Target, a bacterial endoflagellar protein or one domain of it: MILLTALNNKVFYLNCDMFEKIEVTPDTVITLSNGKKFVVLETPEEIIKRIIDFRKKYMTSLPEVNYEKE

Starting nanobody: QVQLVQSGGGLVQAGGSLRLSCAASVRISSLVYIGWYRQAPGKQRELVADIIRYPEPLYADSGKGRFTISRDNAKNTVYLQMNRLKPEDTAVYYCHAVSSGRTVDFAWGQGTQVTVSS

Folding the sequences together gives this model.
């Protein structure tokens, strides 16, 4: 789940595992695998960064391993 | 329109090794992300390992120290080397990629069954 912003400035969560594509026309439009479309204020670059940041919560890099105790 | 074709799964005894392959229809260097997910019966799909644009891969704790992701740019292929396999690693493994450009595509491979017997 990542946090996104609709054109009316309301925030909402989307399950990024359902994303099929992102297009700019000229607004950013996310299409889900079920065919639903969402228009958001974020750029594709921002959306991709949020997806990566969400995944990093559960991942480590081999050469630079950060263990969290607890 | 990124297409991903997987190969390499199968049945293996605990302690054994497998190498999974994922061939992309585009150059790996054109992808923002390519990596591996898995889904065991009755469980949610989970991330195993990936290569983002950075040179160093990321790994989930479940495969840390046992799994290695690598790439062959000439063949547009990514590999997941899985060593010291455990019955808990039994799952369908999926390759996943995210493209860059004017349209960002989120692509999944067809899935490869890995079964680890005790």
């Amino acid at each position: 789940m990542i946090l996104l912003t609709a054109l009316n400035n309301k925030v909402f969560y989307l399950n990024c595992d359902m994303f099929e594509k992102i297009e700019v026309t000229p607004d950013t439009v996310i299409t889900l695998s079920n065919g639903k479309k969402f228009v958001v204020l974020e750029t594709p670059e921002e959306i991709i960064k949020r997806i990566i940041d969400f995944r990093k919560k559960y991942m480590t890099s081999l050469p630079e391993v950060n263990y969290e105790k607890e | 329109q990124v297409q991903l074709v997987q190969s390499g799964g199968g049945l293996v005894q605990a302690g054994g090794s497998l190498r999974l392959s994922c061939a992309a229809s585009v150059r790996i260097s054109s992808l923002v992300y390519i990596g591996w997910y898995r889904q065991a019966p009755g469980k949610q799909r989970e991330l195993v390992a990936d290569i983002i644009r950075y040179p160093e891969p990321l790994y989930a704790d479940s495969g840390k120290g046992r799994f290695t992701i690598s790439r062959d740019n000439a063949k547009n292929t990514v590999y997941l080397q899985m060593n010291r396999l455990k019955p808990e690693d039994t799952a369908v493994y999926y390759c996943h990629a995210v493209s860059s450009g004017r349209t960002v595509d989120f692509a999944w491979g067809q899935g490869t069954q890995v079964t680890v017997s005790s």

The site combines a target strand (E20 to I22), a helix face (I48 to K56) and the stretch beyond it, including M59 and T60. The nanobody's CDR3 lies along the strand, while CDR1, CDR2 and part of the framework meet the helix and what follows. Numbering is sequential along each chain, without an antibody scheme.

All structures and outcomes here are computed, with a predicted interface score standing in for lab measurement. Each mutant is made from the incumbent, the best design so far, and compared with it.

## Mutant 1

Binder F106, in CDR3, rests against target F19, E20, K21, I22 and I51, with a backbone hydrogen bond to E20. What does F106R do?

Result: The mutant is far inferior by the score, and the model cannot place it with confidence. A charged side chain probably suits this largely hydrophobic patch poorly.

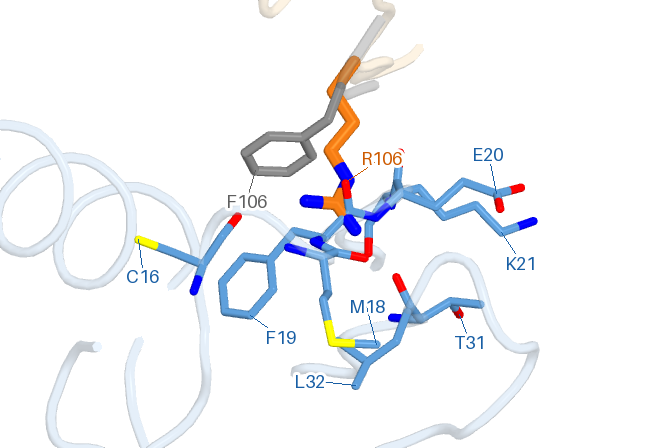
F106R laid onto the earlier pose near target F19, E20 and K21, with the old side chain gray, the new one orange and target residues blue. Each close-up shows one of several predicted models, with close polar atoms joined by dashes; the text counts only contacts that most of the models share.

## Mutant 2

Binder P57, in CDR2, grazes target T60, S61 and L62, while F106 covers its patch. How do P57V and F106L fare together?

Result: The score is about level, so the incumbent stays. V57 has no lasting contact, and L106 keeps the phenylalanine's contacts except target I51. The pose moves: binder V32 leaves target I48, while binder Y37, I52 and Y54 gain target R55, K56 and E45, respectively. Leucine seems tolerable, though one edit could be offsetting the other.

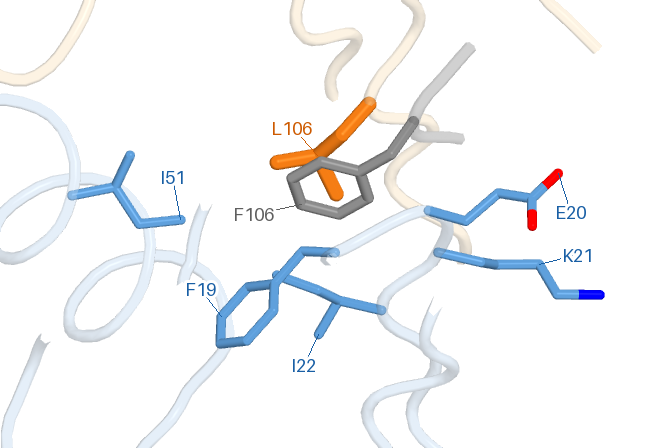
F106L beside target F19, K21, I22 and I51.

## Mutant 3

Binder D105 only brushes target E20 and K21, next to the closely packed F106. What follows from D105K with F106Y?

Result: By the score this pair is far inferior, and no reliable pose emerges. Either the charge reversal near target K21 or the added hydroxyl could be responsible.

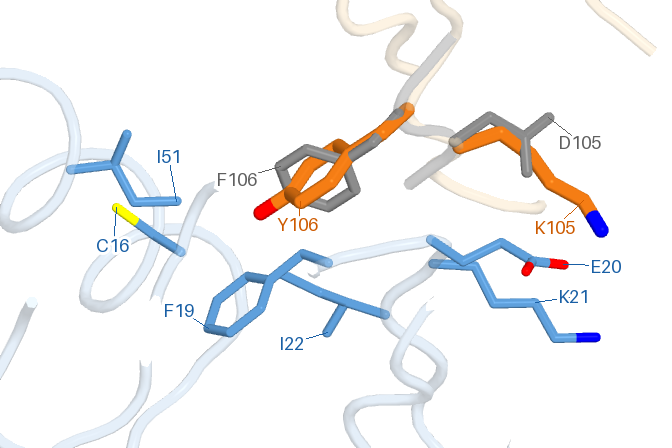
F106Y and D105K laid onto the earlier pose by target E20, K21 and I22.

## Mutant 4

Binder V32, in CDR1, leans on target I48, and F106 on target I22 and I51. What if V32L accompanies F106M?

Result: The incumbent is far superior by the score, and the mutant's placement is uncertain. Both edits remain hydrophobic, so shape may matter, but their effects cannot be separated.

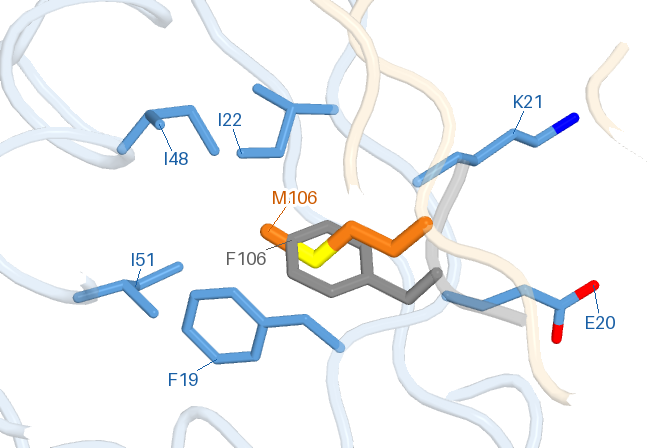
F106M near target F19, I22, I48 and I51.

## Mutant 5

Binder L58, in CDR2, sits against target K56 and M59, and F106 against the strand. How does L58F combine with F106D?

Result: The combination is far inferior by the score, with no dependable pose. Aspartate would bring a negative charge beside target E20 and the hydrophobic patch, though the bulkier F58 may also contribute.

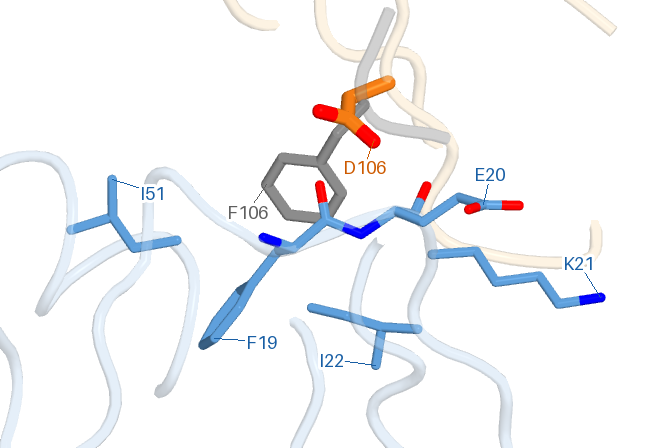
F106D laid onto the earlier pose near target E20, I22 and I51.

## Mutant 6

The patch under binder F106 includes the acidic target E20. What happens with F106K?

Result: Like arginine, lysine is far inferior by the score and leaves the pose unresolved. Any attraction to E20 apparently fails to replace the ring's packing.

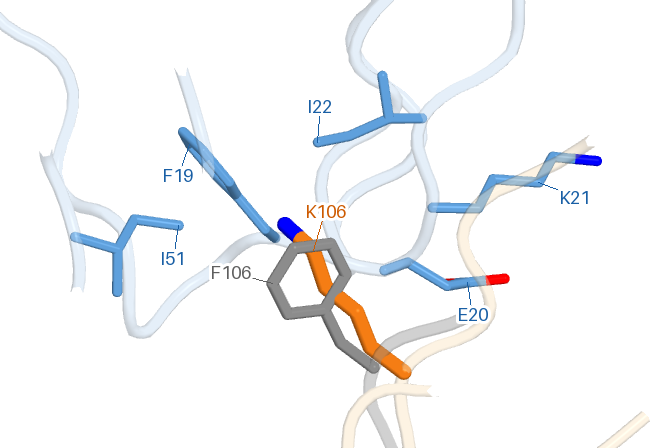
F106K laid onto the earlier pose by target F19, E20 and I22.

## Mutant 7

Binder F106 spans target F19, I22 and I51. What about the smaller hydrophobic side chain of F106V?

Result: The score marks it as far inferior, and the model settles on no pose. Valine is probably too short to cover the patch.

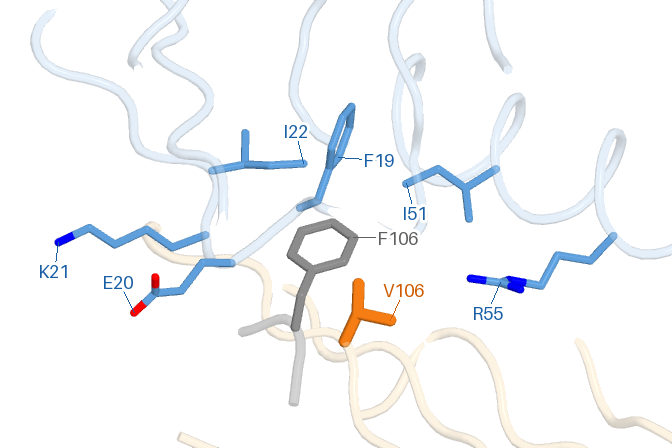
F106V near target F19, I22, I51 and R55.

## Mutant 8

F106Y, alone this time, adds a hydroxyl to the ring that touches target I22 and I51. What is its effect?

Result: This mutant is also far inferior by the score and cannot be positioned reliably, so tyrosine is enough to account for mutant 3. The hydroxyl may lack room or a hydrogen-bond partner.

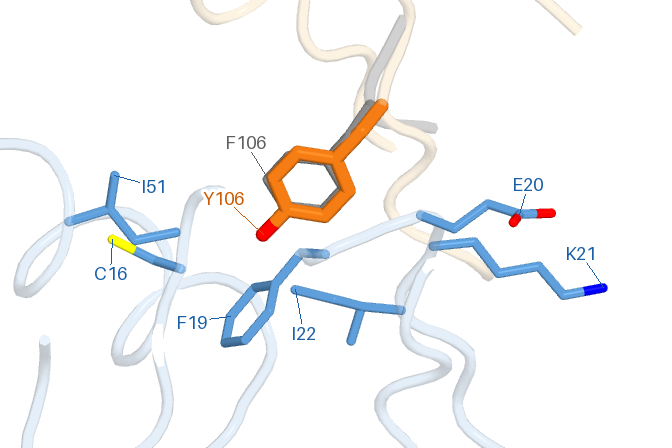
F106Y laid onto the earlier pose near target C16, F19, I22 and I51.

## Mutant 9

Binder P57 lies in glancing contact with target T60, S61 and L62. What does P57L do?

Result: It is far superior by the score and becomes the incumbent. L57 itself holds no steady contact, but the pose shifts, bringing binder Y33 onto target I51 and binder Y37 onto target D17. The benefit looks indirect: replacing the rigid proline may let CDR2 and the rest of the nanobody settle differently.

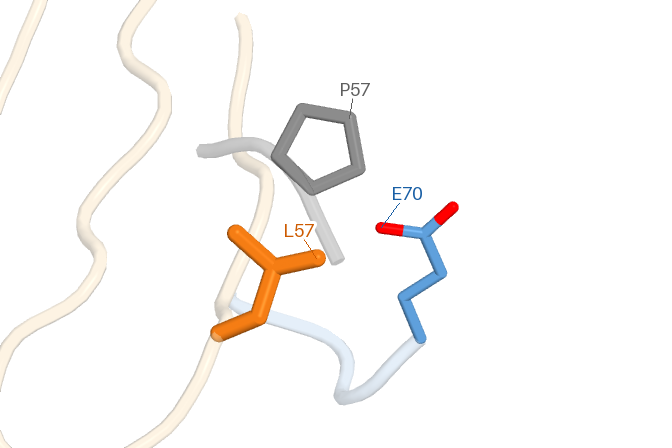
P57L near target E70, with the old binder laid onto the new pose.

## Mutant 10

In the new incumbent, binder T103 of CDR3 skims target I22 and E23. How does T103I compare?

Result: The score hardly moves, and the edit is not kept. I103 settles against target K21 and E23, probably along their side-chain carbons, but this alone brings no clear gain.

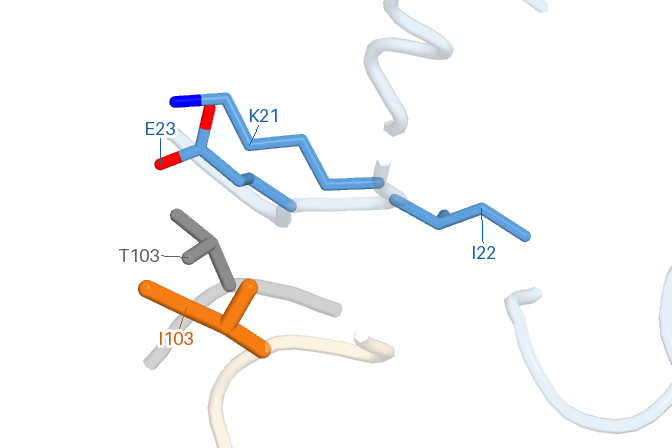
T103I beside target K21, I22 and E23.

## Mutant 11

Binder Y54, in CDR2, has no stable target contact. What happens when Y54G removes its ring?

Result: Mutant and incumbent are about equal by the score, so the incumbent stays. G54 makes no regular contact either, suggesting that the ring contributes little.

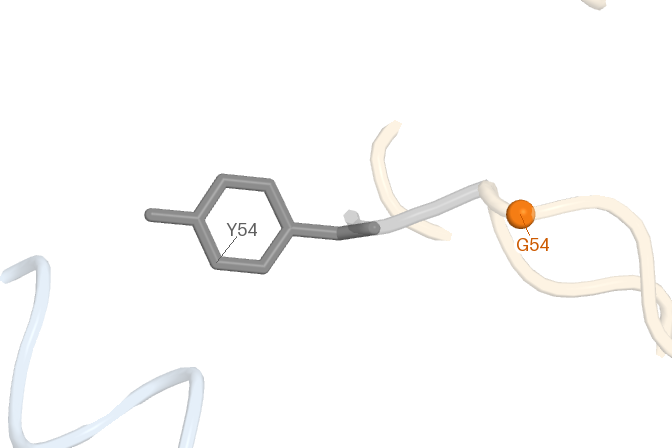
Y54G, with the old binder laid onto the new pose and no target residue close enough to draw.

## Mutant 12

Binder S100, in CDR3, has no consistent partner, and T103 skims target I22 and E23. What do S100R and T103I do together?

Result: They are inferior by the score. R100 finds no partner, and I103 only grazes the strand. In a shifted pose, binder H96 hydrogen-bonds to target R55, but binder Y33 loses target I51 and binder Y37 loses its packing and hydrogen bond with target D17. Those losses may explain the decline.

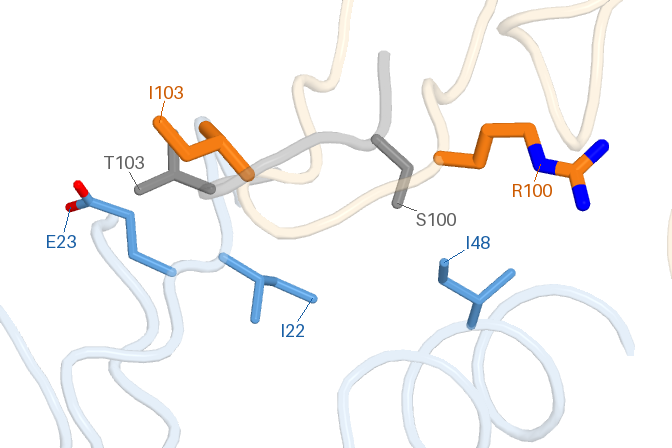
T103I and S100R near target I22, E23 and I48.

## Mutant 13

Binder D50 forms a salt bridge with target R55, L58 rests on target K56, and T103 skims the strand. What comes of D50E, L58M and T103V?

Result: The trio is far inferior by the score. E50 loses the salt bridge, M58 only brushes target K56 and Y67, and V103 meets target E23. The pose changes, with the same gain and losses as in mutant 12. The bridge may need aspartate's shorter reach, although no edit is isolated.

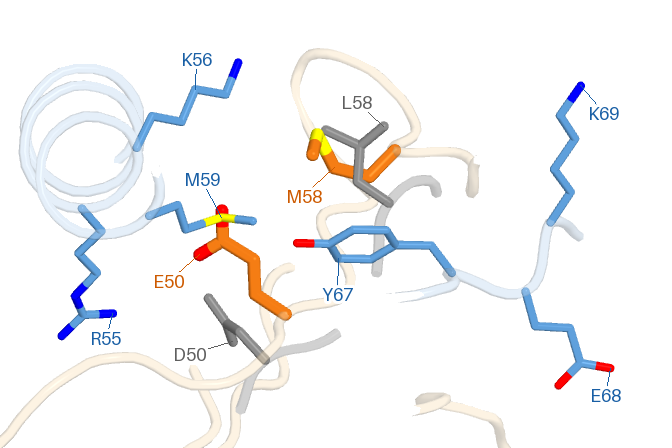
L58M and D50E near target R55, K56, M59 and Y67.

## Mutant 14

Binder D105 lightly touches target E20 and K21. Does the extra carbon of D105E matter?

Result: The score is essentially unchanged, and the incumbent remains. E105 keeps the charge and only grazes target E20, which fits a peripheral position.

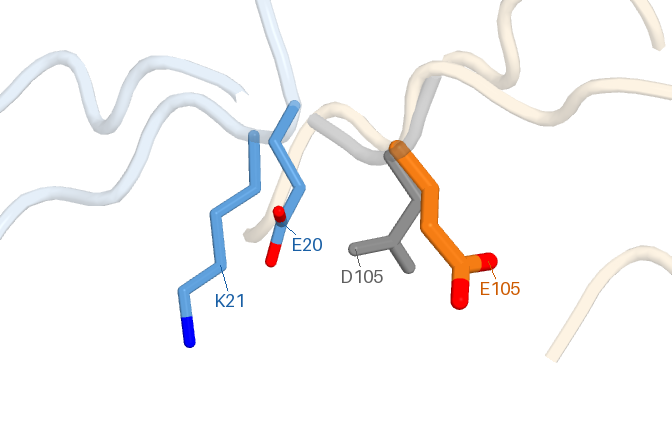
D105E beside target E20 and K21.

## Mutant 15

Binder R53, E56 and L57, all in CDR2, lack steady target contacts. How do R53F, E56L and L57R fare?

Result: The incumbent is superior by the score. Of the three, only R57 reaches the target, brushing M59 and Y67. The pose slides, placing binder L47, A49 and D50 on target L62, V65 and M59, but breaking the Y33 and Y37 contacts gained in mutant 9. These CDR2 residues may influence how the whole nanobody sits.

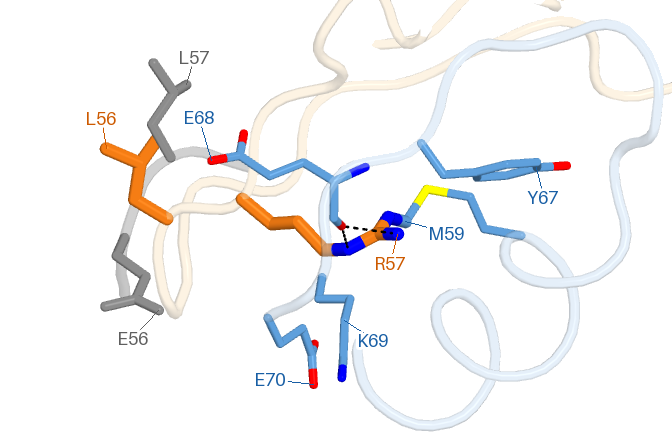
L57R and E56L near target M59, Y67 and E68.

## Mutant 16

Binder S100 has no regular partner, while T103 and D105 just reach the target strand. What if S100R, T103I and D105E come together?

Result: This mutant is superior by the score, and all three edits carry forward. R100 forms a salt bridge with target E45, I103 lies against target K21 and E23, and E105 grazes target E20. The bridge plausibly helps. Only D105E, neutral alone, separates this from mutant 12, so the edits appear interdependent, though E105's contacts do not show why.

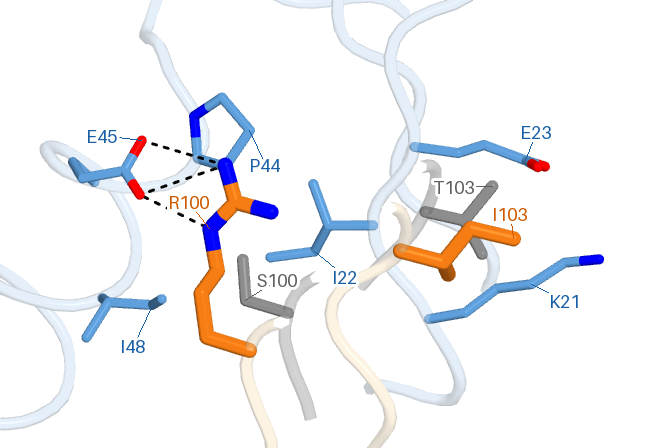
T103I and S100R with target K21, E23, P44, E45 and I48.

## Mutant 17

Neither binder Y54 nor S99, in CDR3, is in steady contact with the target. What is the effect of Y54G with S99Y?

Result: By the score the pair is superior, making it the incumbent. Neither new residue holds a contact, but binder R71 now rests on target Y67, and binder R100 on target P44 and I48. Altered loop shapes may be the cause. Y54G was neutral in an earlier design, but S99Y is untested alone, so credit cannot be assigned.

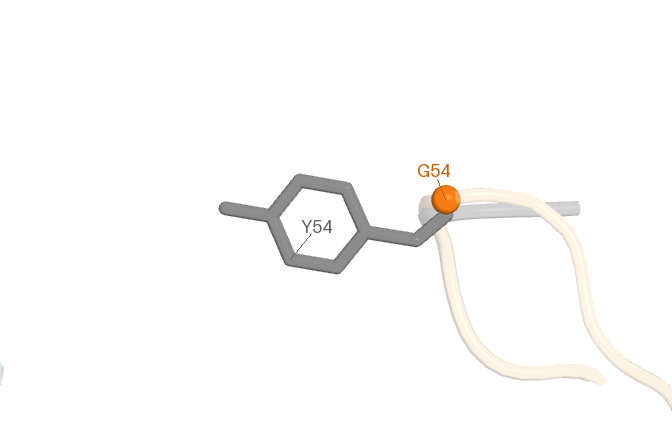
Y54G, with no target residue near enough to be shown.

## Mutant 18

Binder L58 now nestles among target R55, K56, M59 and S61, and F106 still covers its patch. What do L58Q and F106E do?

Result: The mutant is far inferior by the score, with no trustworthy pose. Two hydrophobic contact residues turn polar at once, and either could be costly.

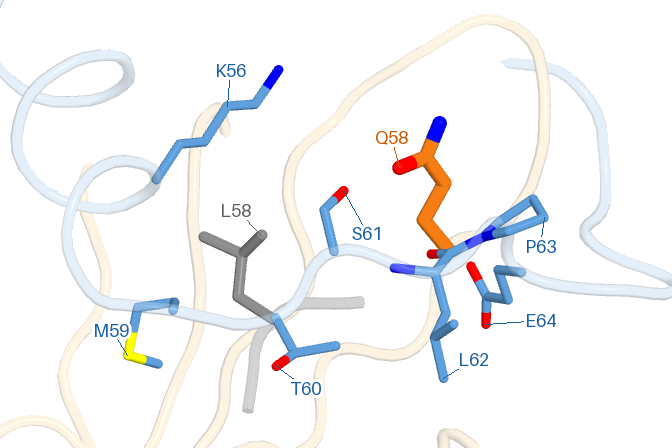
L58Q laid onto the earlier pose near target K56, M59 and S61.

## Mutant 19

Binder V32 touches target I48, and L58 touches target R55, K56, M59 and S61. How does V32I fare with L58E?

Result: It is inferior by the score. I32 keeps target I48 and adds target I52, but E58 holds no contact despite the basic residues nearby. As the pose shifts, binder H96 hydrogen-bonds to target R55, binder Y37 and L47 stop packing on it, and binder Y33 leaves target I51. Losing leucine's packing is a plausible cause, though V32I is not isolated.

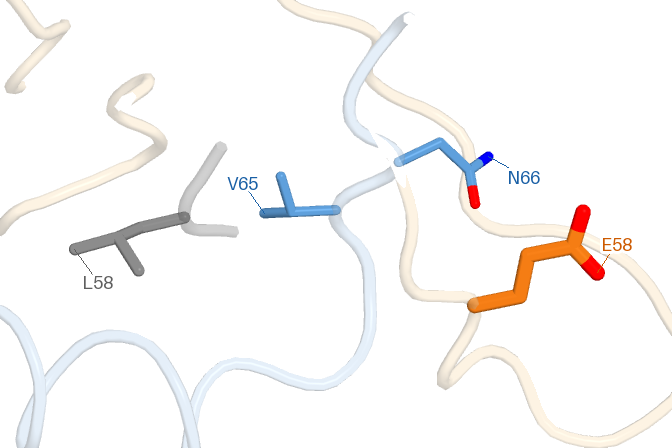
L58E near target V65 and N66, with the old binder laid onto the new pose.

## What the target wants

The best design overall is mutant 17, carrying Y54G, P57L, S99Y, S100R, T103I and D105E. It is far superior to the start by the score, and its predicted interface is confident.

Final nanobody: QVQLVQSGGGLVQAGGSLRLSCAASVRISSLVYIGWYRQAPGKQRELVADIIRGPELLYADSGKGRFTISRDNAKNTVYLQMNRLKPEDTAVYYCHAVYRGRIVEFAWGQGTQVTVSS

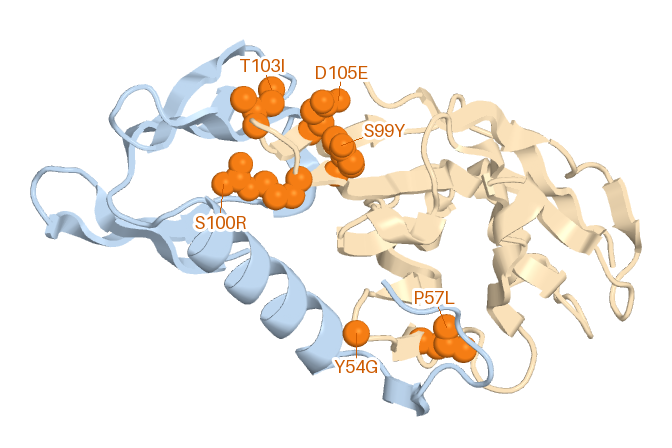
The final complex, with the target pale blue, the binder pale orange and side chains that differ from the start as orange spheres.

At the target strand, the predictions favor phenylalanine at binder 106, covering target F19, I22 and I51, with backbone hydrogen bonds from binder V104 and F106 to target I22 and E20. Arginine, lysine, valine and tyrosine at 106 are each strongly disfavored alone. Only leucine holds level, and only alongside another edit.

On the helix, they favor hydrophobic binder V32, I52 and L58 against target I48, I52 and K56, with binder Y33, Y37 and L47 around target R55 and the short, acidic binder D50 pairing with it. Binder R100 pairs with target E45, a gain seen in company with I103 and E105.

Beyond the helix, they favor leucine over proline at binder 57, the clearest single improvement. In the final model, binder P55, L57 and Y59 form backbone hydrogen bonds with target E64, L62 and T60, while binder E56 and R71 form salt bridges with target K56 and E64.

For predicted binding, avoid charge at binder 106, and be wary of replacing binder D50 or L58, although those changes appear only in combinations. Be wary too of edits that pull binder Y33 off target I51 or binder Y37 off target D17, since contacts gained elsewhere do not make up for those losses in these models.